The target is the 16S rRNA (guanine(966)-N(2))-methyltransferase RsmD.

Target sequence: MRLSGGERSGQRLAAPRGSRTRPTPAKVREALFAVLGKRVEGARVLDLFAGSGALGFEAISRGAASVVFVDNDANAVMSIRRNAVRLIPDPERWRILPMTASRALRTLRGTFDVVLVDPPYQRGAAEELTLLMQRGLLAQSGVAVVEHPSSARATLPASLSLLKQTRYGDTALTFAIVRGDGETVPEDRVQTVASRRSSPAKTPGGRRRPGTR

Starting minibinder sequence: MKLTEDEIFFQIVKIFGSSKTLEEFKSKIRKFLKEHPENEKEVKEQVKRQYDIYIETLELDEKEAQ

Folding the sequences together gives this model.
């Protein structure tokens, strides 16, 4: 498998032996990073189900500041290490957590700007996204990216807002951001018709938006 | 007797994965060091690099096991 963009474009990754998940196709990976755009530059990246590490290595190649790879499979961990030593000479820019995503999310501290979630076997990621948000690990301006089957929906906790969804055959990508832009202030007693987000509930027959008739 | 950096990494990963408590992890690392004294510097360096994660993970595991 080859990295598709950035400083390490064209570099080959050694694949883990007996991988239990199919690698993300290069076109899907390319599309993922096209949507992320400048968010990757200088980003602290978390690759929660790293596998070969392709997503995390692609992020580094495209200018991410650092990557934490999480995988519980010994073969994946070995493959990631071999590639990281070769592709990321500064050891302070990468870590490998040889554990489940749940253990990593309970243990990690700080925040990440990009969190990549590609769970195996059509398994959903709802629990990991909930834990990510409960632990405050996604930065306020950060984005979580979930790879899932096109036939399934990514279940997002209430603390995440959908940013974008894309589809490539059987594979879908869901991009989510922190629902902090609409921080709800307590409804002010002085606020009436021109108030914030809860005003529509007081208009019978389909509340008109503030500023519309 | 001297192990490569990758062999050391893999052994530390195995020790971490088989340990239920921080004290068990430390004990197994000490045993590993006794078996490979010529690798002491690299073993300590690799453990130190991720020590905060090892401590916190195993302490949380102990708490949840109670």
């Amino acid at each position: 498998m080859r990295l598709s963009g950035g400083e390490r474009s064209g570099q080959r990754l050694a694949a883990p032996r007996g991988s239990r998940t199919r690698p993300t196709p290069a076109k899907v990976r390319e599309a993922l990073f096209a949507v992320l755009g400048k968010r990757v530059e200088g980003a602290r990246v978390l690759d929660l189900f790293a596998g070969s590490g392709a997503l995390g290595f692609e992020a580094i190649s495209r200018g991410a500041a650092s990557v934490v790879f999480v995988d519980n499979d010994a073969n994946a961990v070995m493959s990631i290490r071999r590639n990281a030593v070769r592709l990321i000479p500064d050891p302070e820019r990468w870590r490998i957590l040889p554990m489940t995503a749940s253990r990593a999310l309970r243990t990690l501290r700080g925040t990440f700007d990009v969190v990549l979630v590609d769970p195996p076997y059509q398994r959903g990621a709802a629990e990991e996204l909930t834990l990510l948000m409960q632990r405050g690990l996604l930065a306020q301006s950060g984005v979580a990216v979930v790879e899932h089957p096109s036939s399934a929906r990514a279940t997002l906790p209430a603390s995440l807002s959908l940013l974008k969804q894309t589809r490539y055959g059987d594979t879908a990508l869901t991009f989510a951001i922190v629902r902090g832009d609409g921080e709800t202030v307590p409804e002010d007693r002085v606020q009436t018709v021109a108030s914030r987000r809860s005003s529509p509930a007081k208009t019978p027959g389909g509340r008109r938006r503030p500023g519309t008739r | 007797m001297k192990l490569t950096e990758d062999e050391i990494f893999f052994q530390i990963v195995k020790i971490f994965g088989s340990s239920k408590t921080l004290e068990e992890f430390k004990s197994k690392i000490r045993k590993f060091l006794k078996e490979h004294p010529e690798n002491e510097k690299e073993v300590k360096e690799q453990v130190k690099r991720q020590y905060d994660i090892y401590i916190e993970t195993l302490e949380l595991d102990e708490k949840e096991a109670q």

Every structure and binding outcome here is computed rather than measured.

Leu58→Glu, in the binder's third helix, is predicted to weaken binding to the target. Leu58 only grazes target Arg103, so a glutamate might seem well placed for a salt bridge, yet the variant has no reliable docked position. One marginal contact hardly explains that. The starting sequence remains the working design.

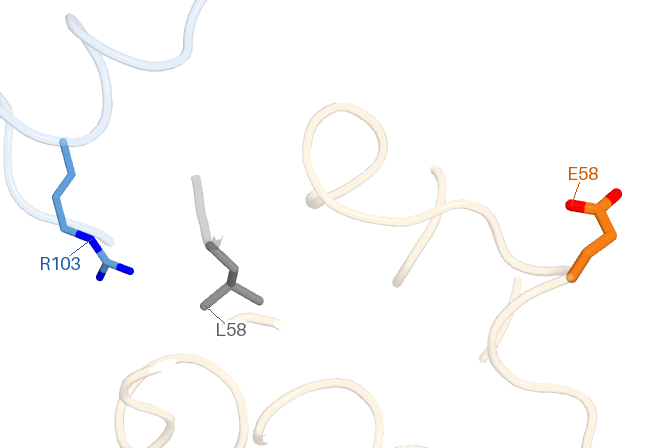
Leu58→Glu beside target Arg103, with the variant laid onto the earlier design's pose, the old side chain in gray, the new one in orange and the target in blue. Here and below, any dashes link polar atoms that lie close in one sampled model; the text follows the consensus of the predictions, so the two can differ.

My guess from the modelling is that Arg49→Leu + Leu58→Tyr weakens binding. Binder Arg49, also in helix 3, sits near the like charge of target Arg81, but it rests on target Pro91 and hydrogen-bonds to the backbone of Pro91 and Trp94. A leucine side chain cannot make those bonds, which may outweigh any relief from repulsion. With the new pose uncertain and position 58 changed too, I can't blame either mutation alone. Both are dropped.

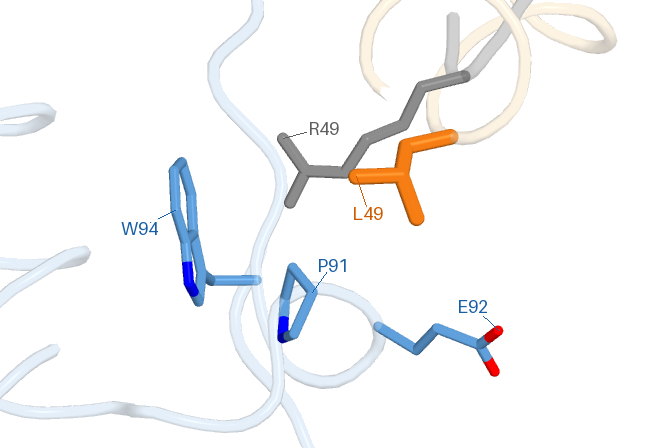
Arg49→Leu with target Pro91, Glu92 and Trp94.

When you put Leu60→Glu into the binder, predicted affinity for the target falls. Leu60, late in helix 3, lies against target Arg106, and the glutamate variant cannot be placed with confidence. Arginine has a hydrocarbon stem as well as a charged tip, and I suspect that nonpolar packing serves better here than an opposite charge. Leu60 stays.

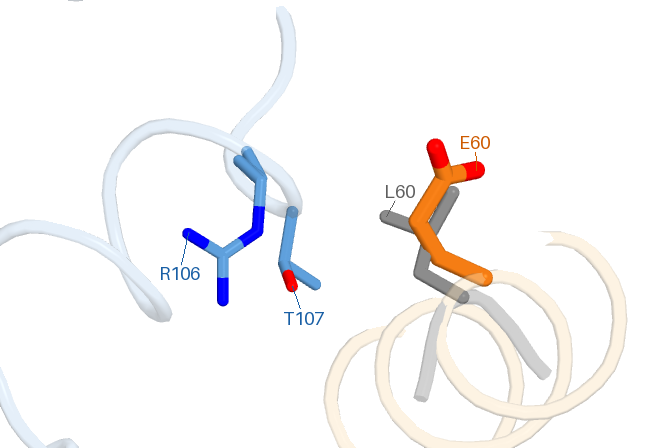
Leu60→Glu with target Arg106 and Thr107.

With Thr57→Glu, the binder is expected to bind much less tightly. This helix 3 threonine touches target Met99 and hydrogen-bonds to target Thr107. No convincing complex emerges for the variant, but a longer, charged side chain probably fits badly where a compact one sits against methionine. The working design keeps its threonine.

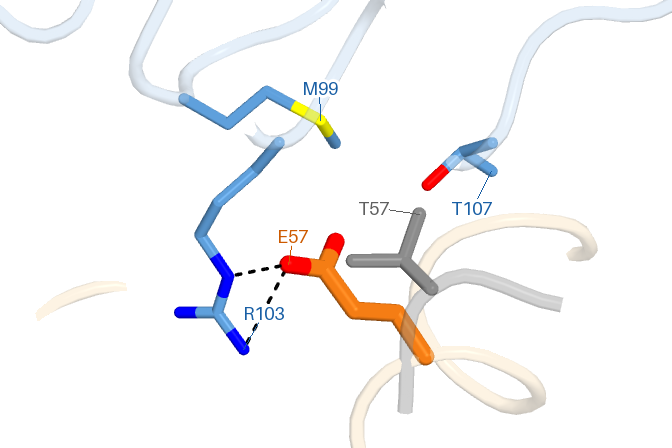
Thr57→Glu among target Met99, Arg103 and Thr107.

With Phe16→Ile present, the binder's modelled hold on the target loosens. In helix 1, the Phe16 ring covers target Pro98 and Met99, both good partners for an aromatic face. Isoleucine is still hydrophobic, but it is shorter and branched, and presumably cannot span the same surface, though the variant's placement is too uncertain to tell. Phe16 is retained.

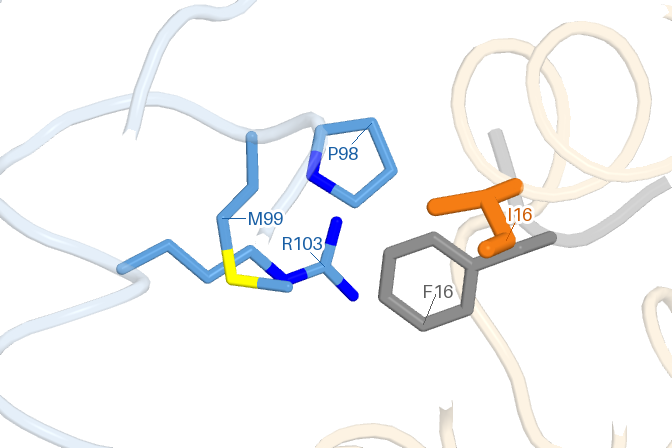
Phe16→Ile with target Pro98, Met99 and Arg103.

In silico, the Phe9→Met variant's affinity declines relative to the working design. Binder Phe9, in helix 1, nestles among target Val77, Met78, Arg81 and Ile96, where a helix meets a strand. With methionine, the binder finds no well-defined pose. My reading is that this patch prefers a broad, rigid ring to a flexible chain, and the mutation is left behind.

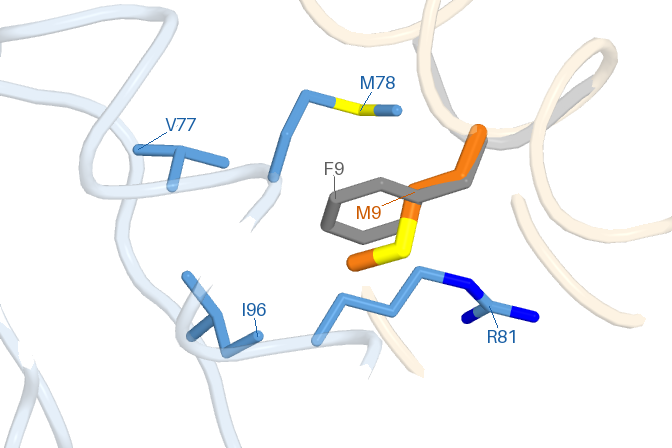
Phe9→Met, laid onto the earlier design's pose, with target Val77, Met78, Arg81 and Ile96.

Glu5→Asp is predicted to strengthen binding to the target. Near the start of helix 1, Glu5 forms a salt bridge with target Arg81, whereas the shorter aspartate hardly reaches it. The contacts don't explain the gain, although binder Asp6 also pairs with Arg81 and may make that bridge dispensable. Asp5 enters the working design.

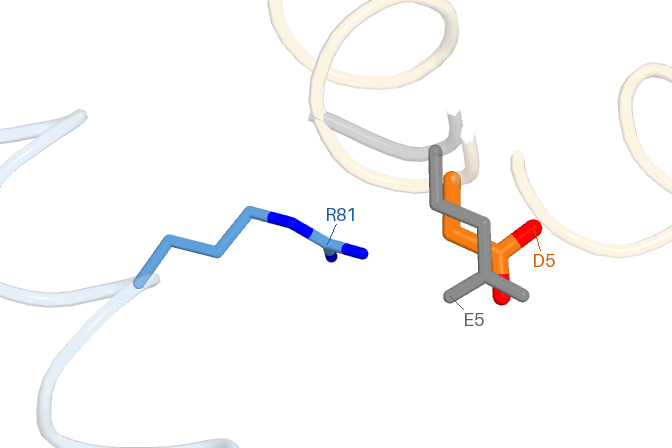
Glu5→Asp beside target Arg81.

I would expect from the calculation that Phe16→Ile + Leu60→Ser greatly weakens binding. Ile16 keeps the contact with target Pro98 but loses Met99, and Ser60 has no lasting partner where leucine met target Arg106. Elsewhere, binder Ile53 leaves target Leu97, and binder Asp61 loses its salt bridge to target Arg103. New contacts from binder Ser19, Gln50 and Tyr51 apparently fail to compensate. Trimming two hydrophobic side chains seems to shift the interface, but the serine is never tested alone, so its share is unclear. Neither mutation is kept.

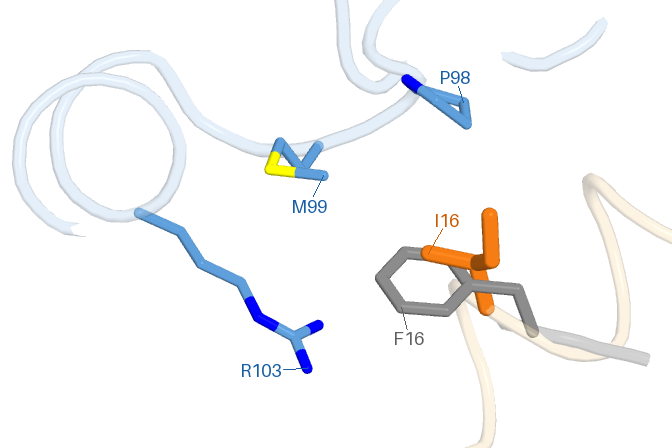
The Phe16→Ile mutation of this pair, with target Pro98, Met99 and Arg103.

Put Phe9→Glu into the binder and its computed affinity falls steeply. The variant has no trustworthy pose, even though target Arg81 offers a nearby positive charge. The ring's other partners are target Val77, Met78 and Ile96, and burying a carboxylate against them is likely to be costly. Together with the methionine result, this suggests that both shape and hydrophobicity matter. Phe9 stays in place.

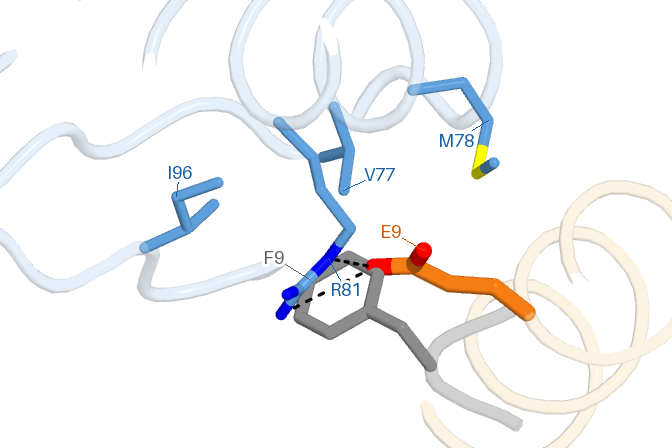
Phe9→Glu with target Val77, Met78, Arg81 and Ile96.

With Ile53→Gln, the binder is expected to bind far less tightly. Ile53 sits in the middle of helix 3 and, in the starting complex, presses against target Arg95, Leu97 and Thr107. Glutamine would bring a polar amide into that packing, probably without replacing the hydrogen bonds it makes to water. The variant fails to dock convincingly and is set aside.

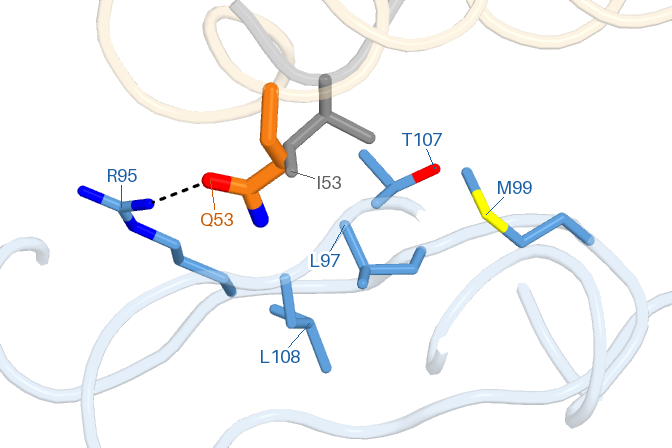
Ile53→Gln among target Arg95, Leu97, Met99, Thr107 and Leu108.

Once Gln50→Leu is present, the binder's predicted hold loosens sharply. From helix 3, Gln50 hydrogen-bonds to the backbone of target Ile96, which lies in a strand. Leucine has no polar group to offer and merely brushes that residue. I infer that this stretch of target backbone needs a hydrogen-bonding partner, and the leucine is not taken forward.

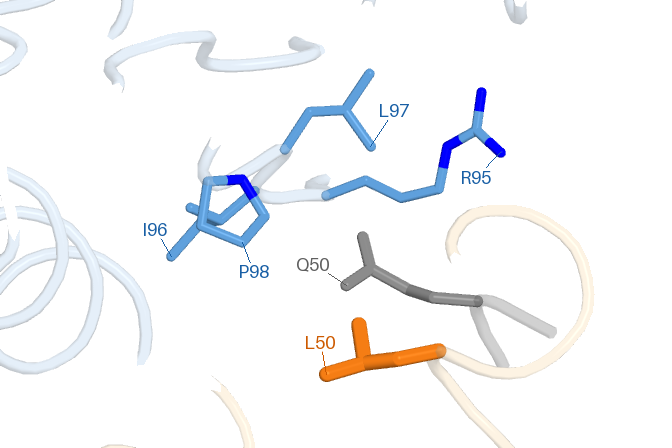
Gln50→Leu with target Arg95, Ile96, Leu97 and Pro98.

In silico, the Gln50→Asn variant's affinity improves greatly over the working design. Asparagine preserves the bond to the backbone of target Ile96 and adds one to target Arg95. Helix 1 adjusts too: binder Val13 picks up target Val77, and binder Phe16 trades target Pro98 for Arg103. The same amide on a shorter stem may let the binder seat better against the strand. Asn50 joins Asp5 in the working design.

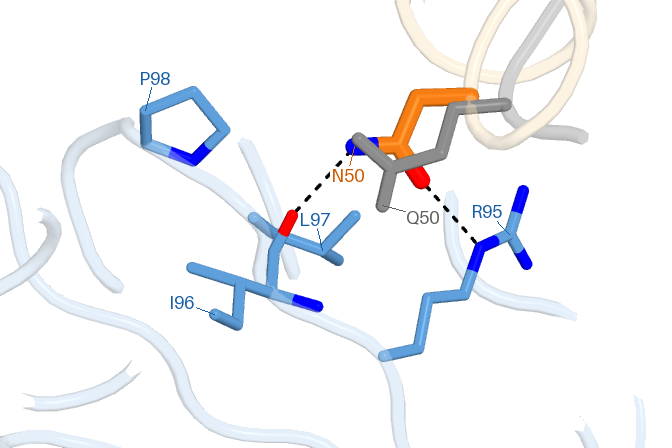
Gln50→Asn with target Arg95, Ile96, Leu97 and Pro98.

My guess, going by the prediction, is that Val13→Trp + Tyr54→Leu weakens binding severely. In helix 1, Val13 touches target Val77 and Pro98, while tryptophan lies on Pro98 and Met99. In helix 3, Tyr54 also rests on target Pro98, but leucine makes no consistent contact. Binder Asn50 loses its bond to the target Ile96 backbone, and binder Asp6 its salt bridge to target Arg82. The bulky indole may wedge the surfaces apart, or the missing tyrosine may remove a support. This variant cannot separate the two, and both mutations are discarded.

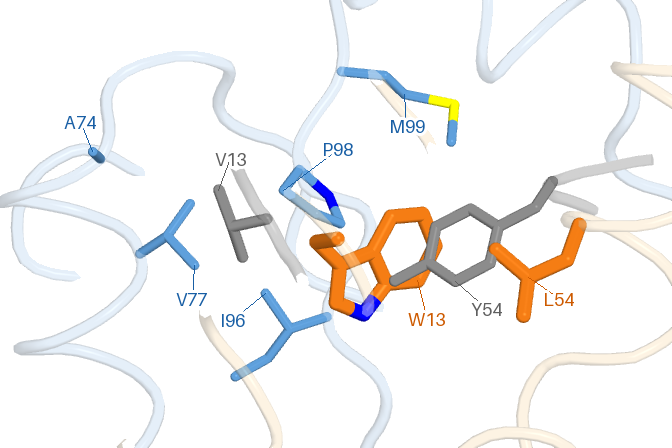
Val13→Trp + Tyr54→Leu with target Ala74, Val77, Ile96, Pro98 and Met99.

When you put Phe10→Tyr + Val47→Leu into the binder, predicted affinity rises. Tyr10, in helix 1, lies against target Met78 just as phenylalanine does, and position 47, in helix 3, makes no persistent target contact with either side chain. Binder Ile53 gains packing on target Arg95 and gives up Thr107 and Leu108. A subtle repositioning of the helices is possible, but the contacts reveal neither the cause nor which mutation matters. Both are carried forward.

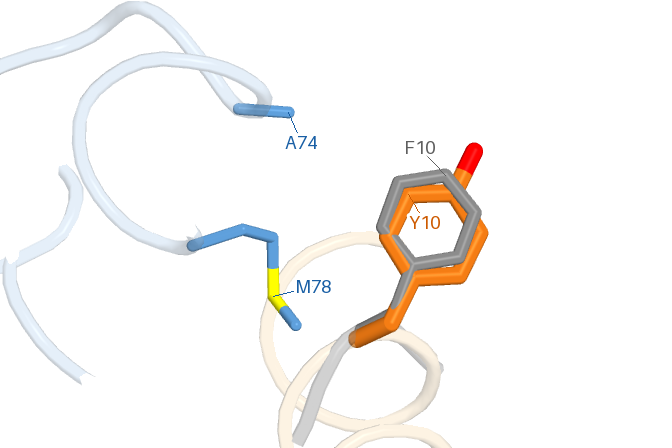
Phe10→Tyr with target Ala74 and Met78.

With Asn50→Tyr, the binder is expected to bind less tightly. In the working design, Asn50 now leans on target Arg95 and still hydrogen-bonds to the Ile96 backbone, and tyrosine does both as well. The differences lie elsewhere: binder Val13 loses target Val77, and binder Ile53 loses target Arg95 and Met99, while Ile53 and binder Thr57 regain target Thr107. The backbone bond therefore seems to work best from a short side chain that leaves the surrounding packing undisturbed. Asn50 stays.

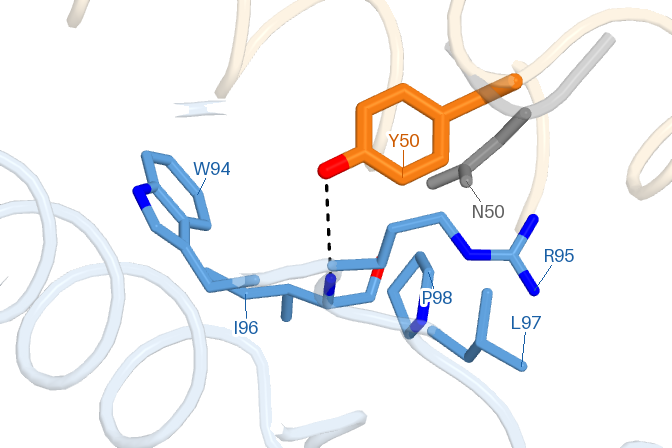
Asn50→Tyr with target Trp94, Arg95, Ile96, Leu97 and Pro98.

The best design overall carries Glu5→Asp + Phe10→Tyr + Val47→Leu + Gln50→Asn. Its interface is modelled with confidence, and it is predicted to bind far better than the starting design.

Final sequence: MKLTDDEIFYQIVKIFGSSKTLEEFKSKIRKFLKEHPENEKEVKEQLKRNYDIYIETLELDEKEAQ

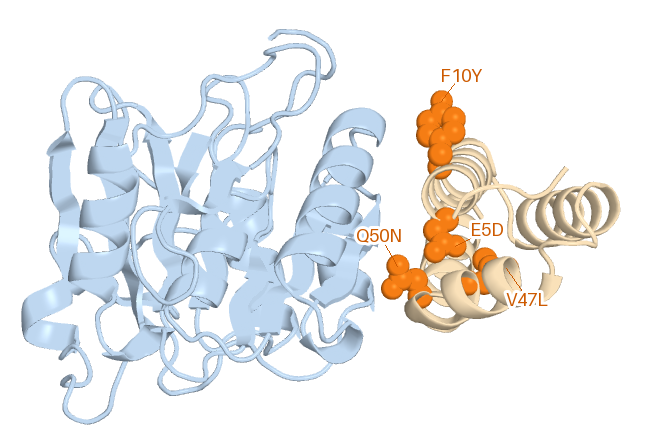
The whole final complex, with the target in pale blue, the binder in pale orange and the side chains that differ from the start as orange spheres.

For this target, the predictions favor a binder that combines hydrophobic packing with hydrogen bonds to the target's backbone. On binder helix 1, that means an aromatic Phe9 against target Val77, Met78, Arg81 and Ile96, and an aromatic Phe16 over target Met99 and Arg103. Between them, the best design has a compact Val13 and a ring at position 10, with Tyr10 favored in combination with Leu47. Aspartate is preferred to glutamate at position 5, for reasons the contacts leave open.

On binder helix 3, the clearest gain comes from a short amide, Asn50, bonded to the backbone of target Ile96. The predictions also favor keeping a hydrophobic Ile53 over target Arg95, Leu97 and Met99, a small Thr57, and a nonpolar Leu60 against target Arg106. Binder Arg49 bonds to the target backbone at Pro91 and Trp94, and binder Tyr54 covers target Pro98 and Met99, though neither is mutated alone. Salt bridges surround this core, from binder Asp6 to target Arg81 and Arg82, binder Glu56 to target Arg109, and binder Asp61 to target Arg103.

The main thing to avoid is treating all those arginines as an invitation to add acid, since glutamate at binder position 9, 57, 58 or 60 lowers predicted affinity. The models likewise argue against giving up the rings at 9 and 16, making 53 polar, enlarging 13 while trimming 54, or giving 50 a side chain that is bulky or unable to hydrogen-bond.